# Designing a minibinder against a YecA family protein

The target is a YecA family protein from Ectothiorhodospiraceae.

Target sequence: MRLEASYDDLERALAAINAGTHPAEAHGVLCGMSALPDGADKARWIAQVLDGTQPSGEAAKEVLMLLAGLYDEVQEQLEDKNLGFDLLLPDDGEALQVRADALSNWCQGFLYGLGVAGLPEIGDLPKDIREVLTDLGEISRVELDPEASEDNESAYTELVEYVRVAALLVRDNLHPLKPDAGPVPDKSTLH

Starting binder sequence: MKKKKKKSFSEIVKIILKRFKKVFELFAKRLSKYNPPFAKFLLLLMRKSSPGFFFLLFRFLLKLL

Structure prediction before any mutation:
Amino acid sequence: MRLEASYDDLERALAAINAGTHPAEAHGVLCGMSALPDGADKARWIAQVLDGTQPSGEAAKEVLMLLAGLYDEVQEQLEDKNLGFDLLLPDDGEALQVRADALSNWCQGFLYGLGVAGLPEIGDLPKDIREVLTDLGEISRVELDPEASEDNESAYTELVEYVRVAALLVRDNLHPLKPDAGPVPDKSTLH
Amino acid sequence: MKKKKKKSFSEIVKIILKRFKKVFELFAKRLSKYNPPFAKFLLLLMRKSSPGFFFLLFRFLLKLL
Repeated sequence: MRLEASYDDLERALAAINAGTHPAEAHGVLCGMSALPDGADKARWIAQVLDGTQPSGEAAKEVLMLLAGLYDEVQEQLEDKNLGFDLLLPDDGEALQVRADALSNWCQGFLYGLGVAGLPEIGDLPKDIREVLTDLGEISRVELDPEASEDNESAYTELVEYVRVAALLVRDNLHPLKPDAGPVPDKSTLH
Repeated sequence: MKKKKKKSFSEIVKIILKRFKKVFELFAKRLSKYNPPFAKFLLLLMRKSSPGFFFLLFRFLLKLL
């Protein structure tokens, strides 16, 4: 496995080009696009993340390198049979409000990425998948209770695990599985 | 147009917990095509643990694997 991109490194690189997108949202968009076959072209995703920016010089080189690396890492994680997939979120030492906002942004990005990649008509999806997508929409609008408490920390941890599983399940439904899936080919002969 | 009211973490967790066991069971069935012993272990763990404890163990186990 490749090393995961640092949340902080990507956040600084995006800020340096005045991007309105945070790392969690960018990662969510990629994962949503990746849920559909052929939905996550590298250049297409990078264009989504950088939309509305005018990157140039060394700042552009750095953000492009970090985004390209993140793209490659996500593709490897999503093909990992041992569930090596993780959400790109702020460190557990960060304030809960920061982490909760990032999780909401991740879910917003995921749903947006599904739409960009051509999510099928909702009525054609299995009931369980429709319920999962509804849950992700609810999490994308989540708001912390006014009282900081252990219940909020536990709730955050549970929501993160739910979102991770939900993303993999949605992708599994939208990608036909082969019973004897072998190693994922590095190269395709498709035209 | 009436704006939809935001929900707290606690409210969302209550709603989602009704579905999480079912959703995780579906996910574990997918895993059984690739790693049947691990999928069986996860299903057993899910059945033997409280929901909160299962989430903590699951996250920990995935980081070890």

All structures and binding effects described here are computed predictions, not measurements.

Candidate 1. The binder substitutions are Phe38Tyr/Gly52Ile. Phe38 makes no lasting target contact, and Gly52 only grazes the target's Glu158. The takeaway is that predicted binding holds steady. Tyr38 stays off the interface and Ile52 merely brushes the target's Ser154 and Glu158, probably too little to matter. The starting design is kept.

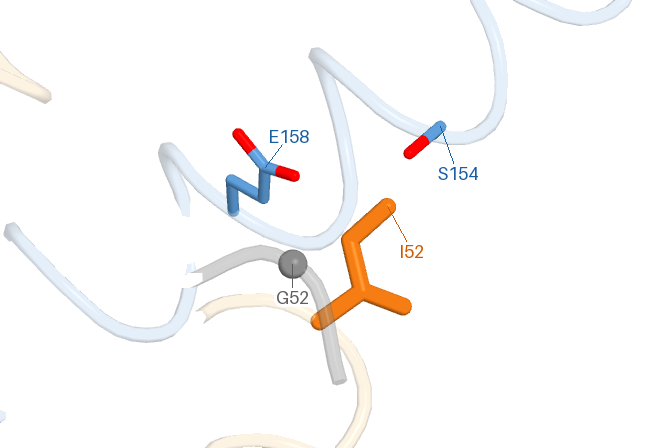
Gly52Ile near target Ser154 and Glu158, with the old side chain gray, the new one orange and target residues blue. Here and below, any dashes link polar atoms that lie close in one sampled model; some don't hold up in repeat predictions, and the text doesn't count them.

Candidate 2. In Phe9Met/Lys33Val, the old Phe9 nestles among the target's Ala100, Val142, Leu144, Ala155, Tyr156 and Leu159, while Lys33 skims its Leu177. The computed result is parity with the starting design. Met9 keeps those partners except Ala100, and Val33 meets the target's Ala181. The hydrophobic pocket seems not to require an aromatic ring. Neither substitution is kept.

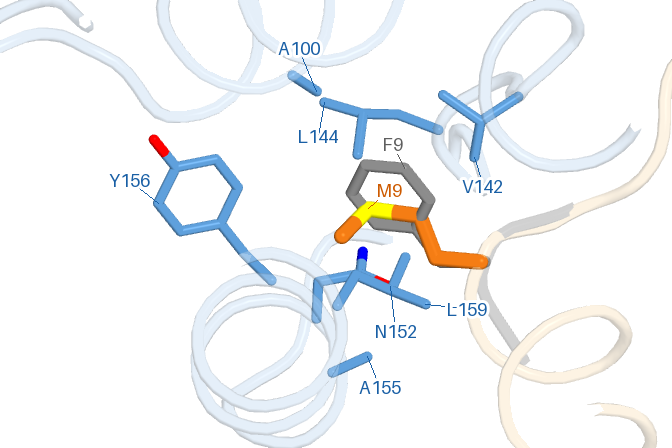
Phe9Met among target Val142, Leu144, Tyr156 and Leu159.

Candidate 3. Lys6Glu reverses the charge of a loop residue lying against the target's Glu143. The predicted affinity roughly equals that of the starting design, which stays. Glu6 sits near the target's like-charged Glu138, a repulsion that a flexible loop may be able to accommodate.

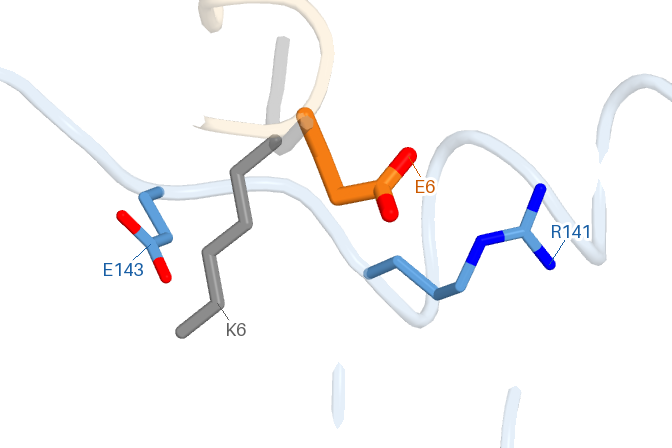
Lys6Glu beside target Arg141 and Glu143.

Candidate 4. Arg19Glu/Phe55Met alters two helices. In helix 1, Arg19 touches the target's Glu131 and forms a salt bridge with its Asp135; in helix 3, Phe55 rests on its Glu158. This variant is expected to bind less tightly than the starting design and is dropped. Its placement on the target is too uncertain to assign contacts. Putting a carboxylate among acidic residues is a plausible cause, but Met55 may also contribute.

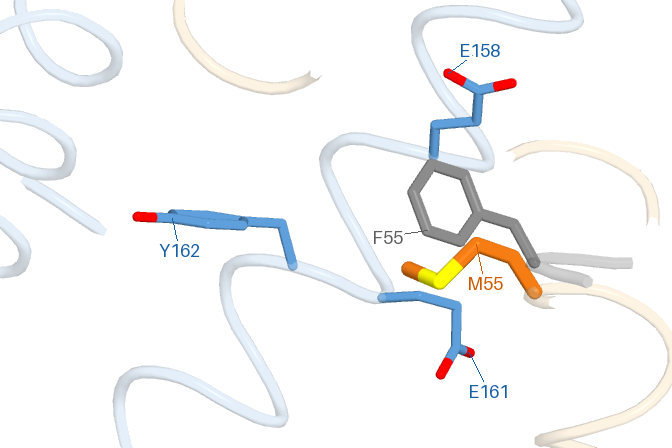
Phe55Met near target Glu158, Glu161 and Tyr162.

Candidate 5. Phe24Met/Phe27Tyr changes two helix 1 rings. Both touch the target's Val165, and Phe27 also reaches its Leu83 and Leu168. Predicted binding is about unchanged, so the starting design stays. Met24 still covers Val165, while Tyr27 retains only Leu168. Methionine may be large and nonpolar enough to stand in at position 24.

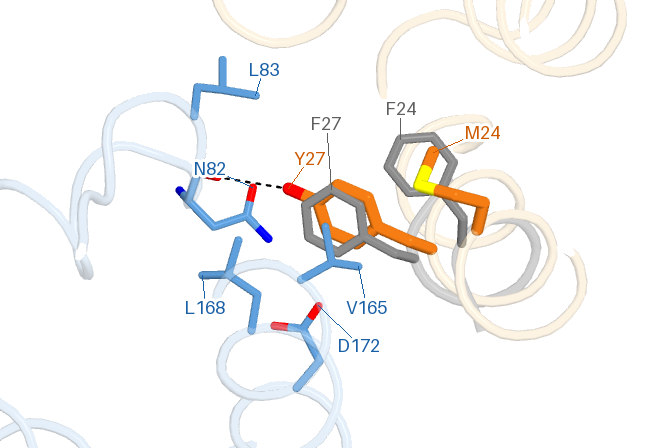
Phe24Met/Phe27Tyr with target Leu83, Val165 and Leu168.

Candidate 6. In Lys7Leu/Ile12Met, the old Lys7 forms a salt bridge with the target's Glu138 and a backbone hydrogen bond with its Glu143. Ile12 contacts the target's Glu138, Ile139, Val142 and Leu159. Modelled binding comes out level with the starting design. Leu7 gives up the salt bridge but keeps the backbone bond, which needs no particular side chain. Met12 preserves the packing and adds the target's Asp135. Losses and gains may cancel, and neither substitution is adopted.

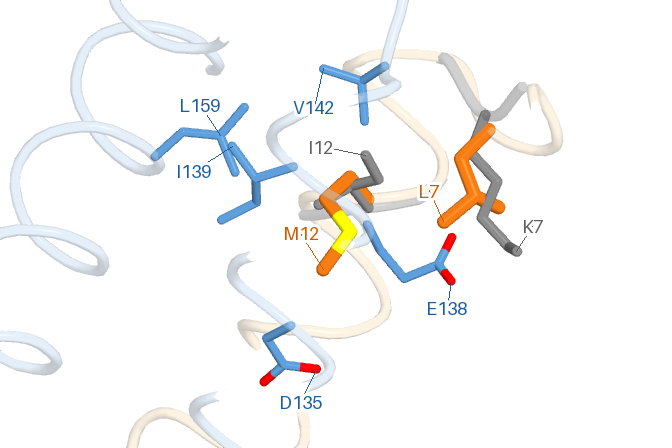
Lys7Leu/Ile12Met with target Asp135, Glu138, Ile139, Val142 and Leu159.

Candidate 7. Next comes Arg30Leu/Leu62Arg. Arg30 pairs with the target's Asp172 but also lies near its positive Arg171, and Leu62 touches its Leu83. The predicted affinity exceeds that of the starting design, making this the best design so far. Leu30 lies against the target's Leu168 and Asp172, with no charge to repel. Arg62, although close to the target's Arg164, forms salt bridges with its Asp86 and Glu161 and a hydrogen bond to its Phe85 backbone. Both changes look well matched to their surroundings, and their effects cannot be separated.

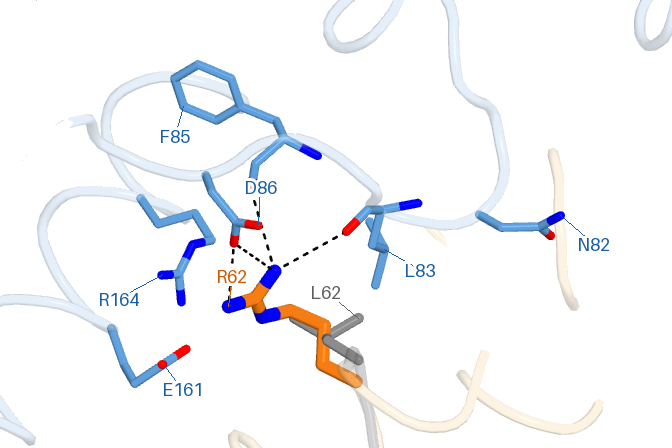
Leu62Arg among target Phe85, Asp86, Glu161 and Arg164.

Candidate 8. The substitutions are Phe9Leu/Lys22Arg/Phe53Arg. Phe9 fills the hydrophobic pocket, Lys22 forms salt bridges with the target's Asp128 and Glu131, and Phe53 has no persistent target contact. The variant should, by prediction, bind more tightly than candidate 7, and all three are carried forward. Leu9 touches the target's Val142, Leu144 and Asn152, Arg22 keeps the Asp128 bridge, and Arg53 remains off the interface. These positions now make fewer contacts, so the contacts do not explain the gain.

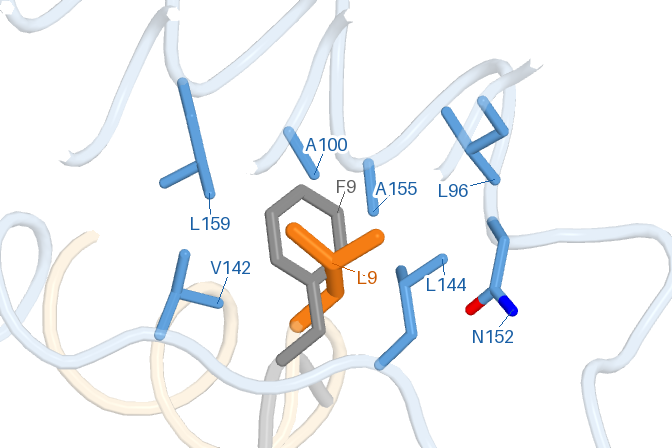
Phe9Leu among target Val142, Leu144, Asn152 and Leu159.

Candidate 9. In Leu26Lys/Phe58Leu, the old Leu26 lies against the target's Asp128 and Leu169, and Phe58 covers its Glu161 and Val165. Predicted binding deteriorates sharply, and candidate 8 stands. Lys26 keeps both neighbours and adds a salt bridge to Asp128, while Leu58 only grazes the target's Glu161 and Arg164. The bridge may not repay the cost of placing a charge beside Leu169, and the thinner packing at position 58 could add to the loss.

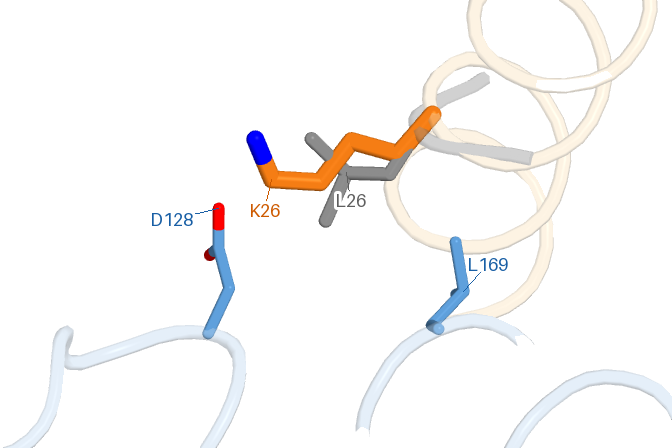
Leu26Lys beside target Asp128 and Leu169.

Candidate 10. Phe24Ala replaces a ring that rests on the target's Val165. The computed result is a large loss relative to the best design so far, and Phe24 is retained. Ala24 has no stable target contact, and the binder's Phe27 loses the target's Leu168. Since methionine was tolerated in candidate 5, position 24 probably needs nonpolar bulk, whether to cover the target or to support the binder's own fold.

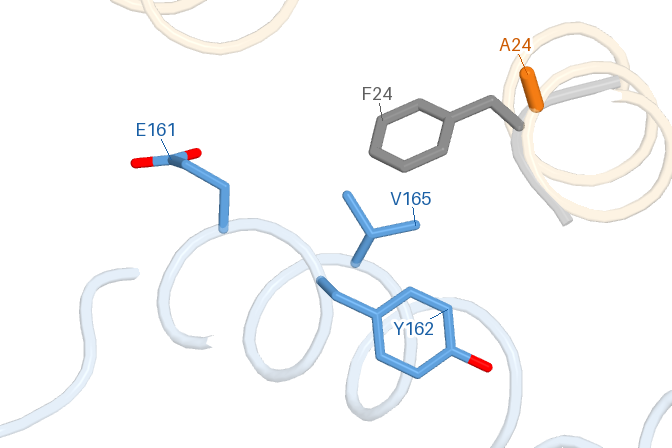
Phe24Ala near target Glu161, Tyr162 and Val165.

Candidate 11. In Ile12Leu/Leu17Arg/Phe58Leu, Ile12 starts against the target's Ile139, Val142 and Leu159, Leu17 has no regular partner, and Phe58 covers the target's Glu161 and Val165. The predicted affinity about matches that of candidate 8, which stays. Leu12 preserves the hydrophobic contacts, Arg17 forms a salt bridge with the target's Glu158, and Leu58 again makes only slight contact. Leu58 can thus be tolerated, which points toward Lys26 as the problem in candidate 9, although the other substitutions here could be compensating.

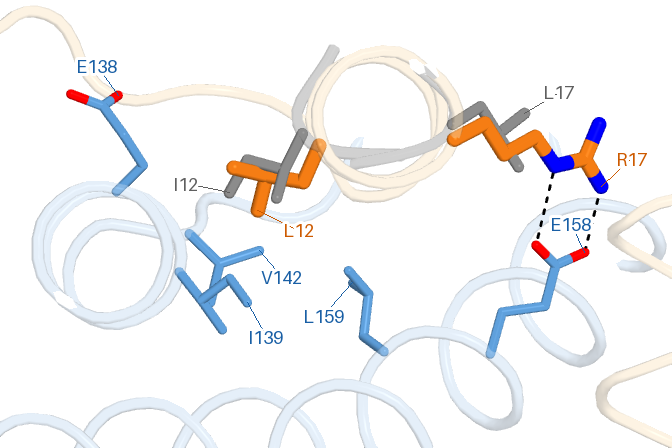
Ile12Leu/Leu17Arg with target Ile139, Val142, Glu158 and Leu159.

Candidate 12. Leu31Ala/Arg62His changes Leu31, which touches the target's Leu83, and Arg62, which bridges its Asp86 and Glu161. The variant is expected to bind less tightly than the best design so far and is set aside. Ala31 hardly reaches Leu83. His62 hydrogen-bonds to the target's Asp86 and Arg164 but, being shorter and mostly neutral, makes neither salt bridge. Either change could account for the decline.

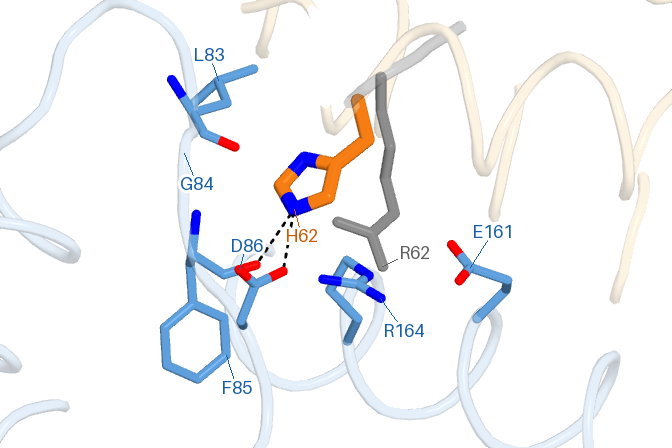
Arg62His among target Asp86, Glu161 and Arg164.

Candidate 13. In Ile16Asn/Phe27Tyr, the old Ile16 contacts the target's Asp135, Leu159 and Tyr162, and Phe27 its Leu83, Val165 and Leu168. Predicted binding deteriorates, so candidate 8 remains. Asn16 only skirts the target's Asp135 and Glu138. Tyr27 keeps Leu83 and Val165 and hydrogen-bonds to the target's Arg164. The lost hydrophobic packing at position 16 is the likelier cause.

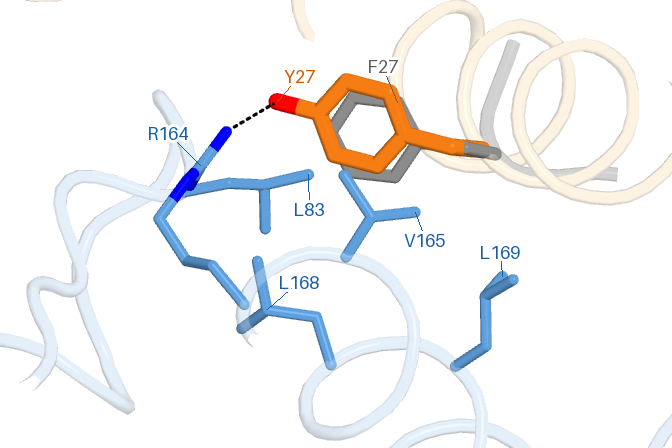
Phe27Tyr with target Leu83, Arg164, Val165 and Leu168.

Candidate 14. Phe27Tyr now appears alone, changing the ring that touches the target's Leu83, Val165 and Leu168. The computed result is a gain over candidate 8, and this becomes the best design so far. Tyr27 contacts Leu83 and Val165, without the Arg164 hydrogen bond, so the contacts leave the gain unexplained. The comparison does isolate Ile16Asn as the harmful substitution in candidate 13. In candidate 5, Met24 or the different background may have masked the tyrosine's benefit.

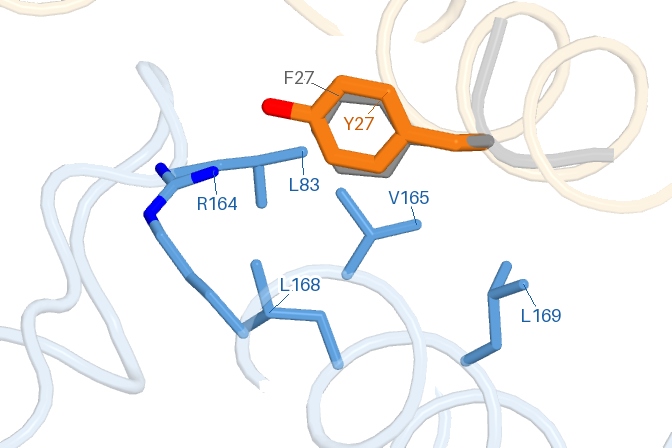
Phe27Tyr near target Leu83, Arg164 and Val165.

Candidate 15. In Ser10Ile/Arg19His, the old Ser10 brushes the target's Asn152 and Ala155, while Arg19 touches its Glu131 and bridges its Asp135. The predicted affinity exceeds that of candidate 14, and both substitutions are kept. Ile10 lies against the target's Asp151, and His19 keeps Glu131 while hydrogen-bonding to Asp135. The binder's Leu9 also trades the target's Leu144 for Leu96 and Pro146. Added packing may help, and a hydrogen bond seems sufficient at position 19, but neither substitution can be credited alone.

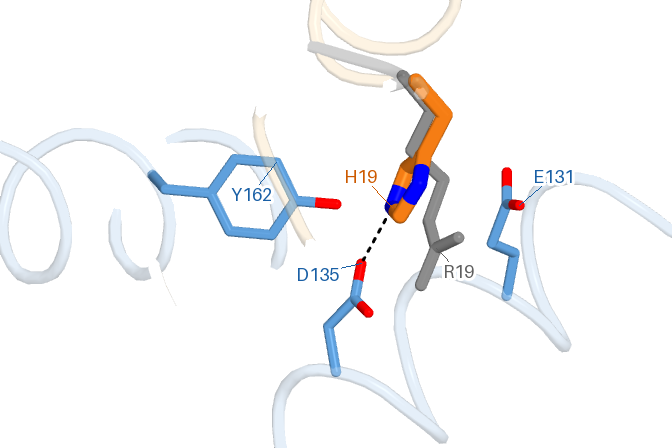
Arg19His beside target Glu131, Asp135 and Tyr162.

Candidate 15 is the best design overall. Its interface is modelled with confidence, and it is predicted to bind far better than the starting design. It carries Phe9Leu/Ser10Ile/Arg19His/Lys22Arg/Phe27Tyr/Arg30Leu/Phe53Arg/Leu62Arg.

Final binder sequence: MKKKKKKSLIEIVKIILKHFKRVFELYAKLLSKYNPPFAKFLLLLMRKSSPGRFFLLFRFLRKLL

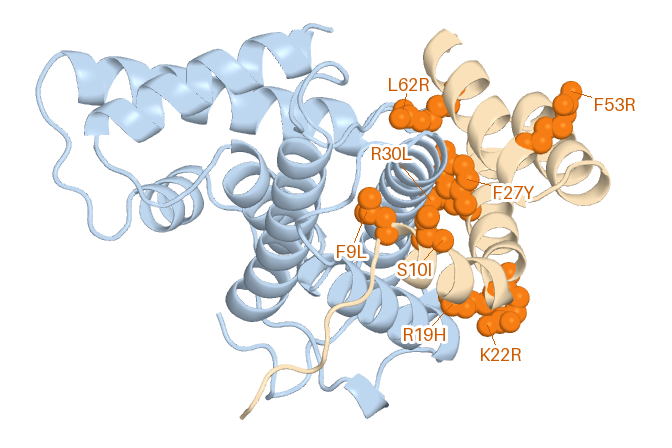
The final complex, with the target pale blue, the binder pale orange and side chains that differ from the start as orange spheres.

The predictions favor a nonpolar stripe along the binder's helix 1. At one end, Leu9, Ile12, Val13 and Ile16 cover the target surface around Val142, Leu159 and Tyr162, and positions 9 and 12 appear to accept several sizeable hydrophobic side chains. Further along, Phe24, Leu26, Tyr27, Leu30 and Leu31 cover the target's Val165, Leu169 and Leu83. Position 24 needs bulk, and tyrosine is preferred to phenylalanine at 27.

Around this stripe, the predictions favor positive or hydrogen-bonding side chains facing the target's acidic residues: binder His19 at Asp135, Arg22 at Asp128 and Glu131, and Arg62 at Asp86 and Glu161. They argue most clearly against alanine at binder position 24 and asparagine at 16. On evidence from combined substitutions only, they also discourage lysine at 26, glutamate at 19, and shortening the side chains at 31 and 62 together.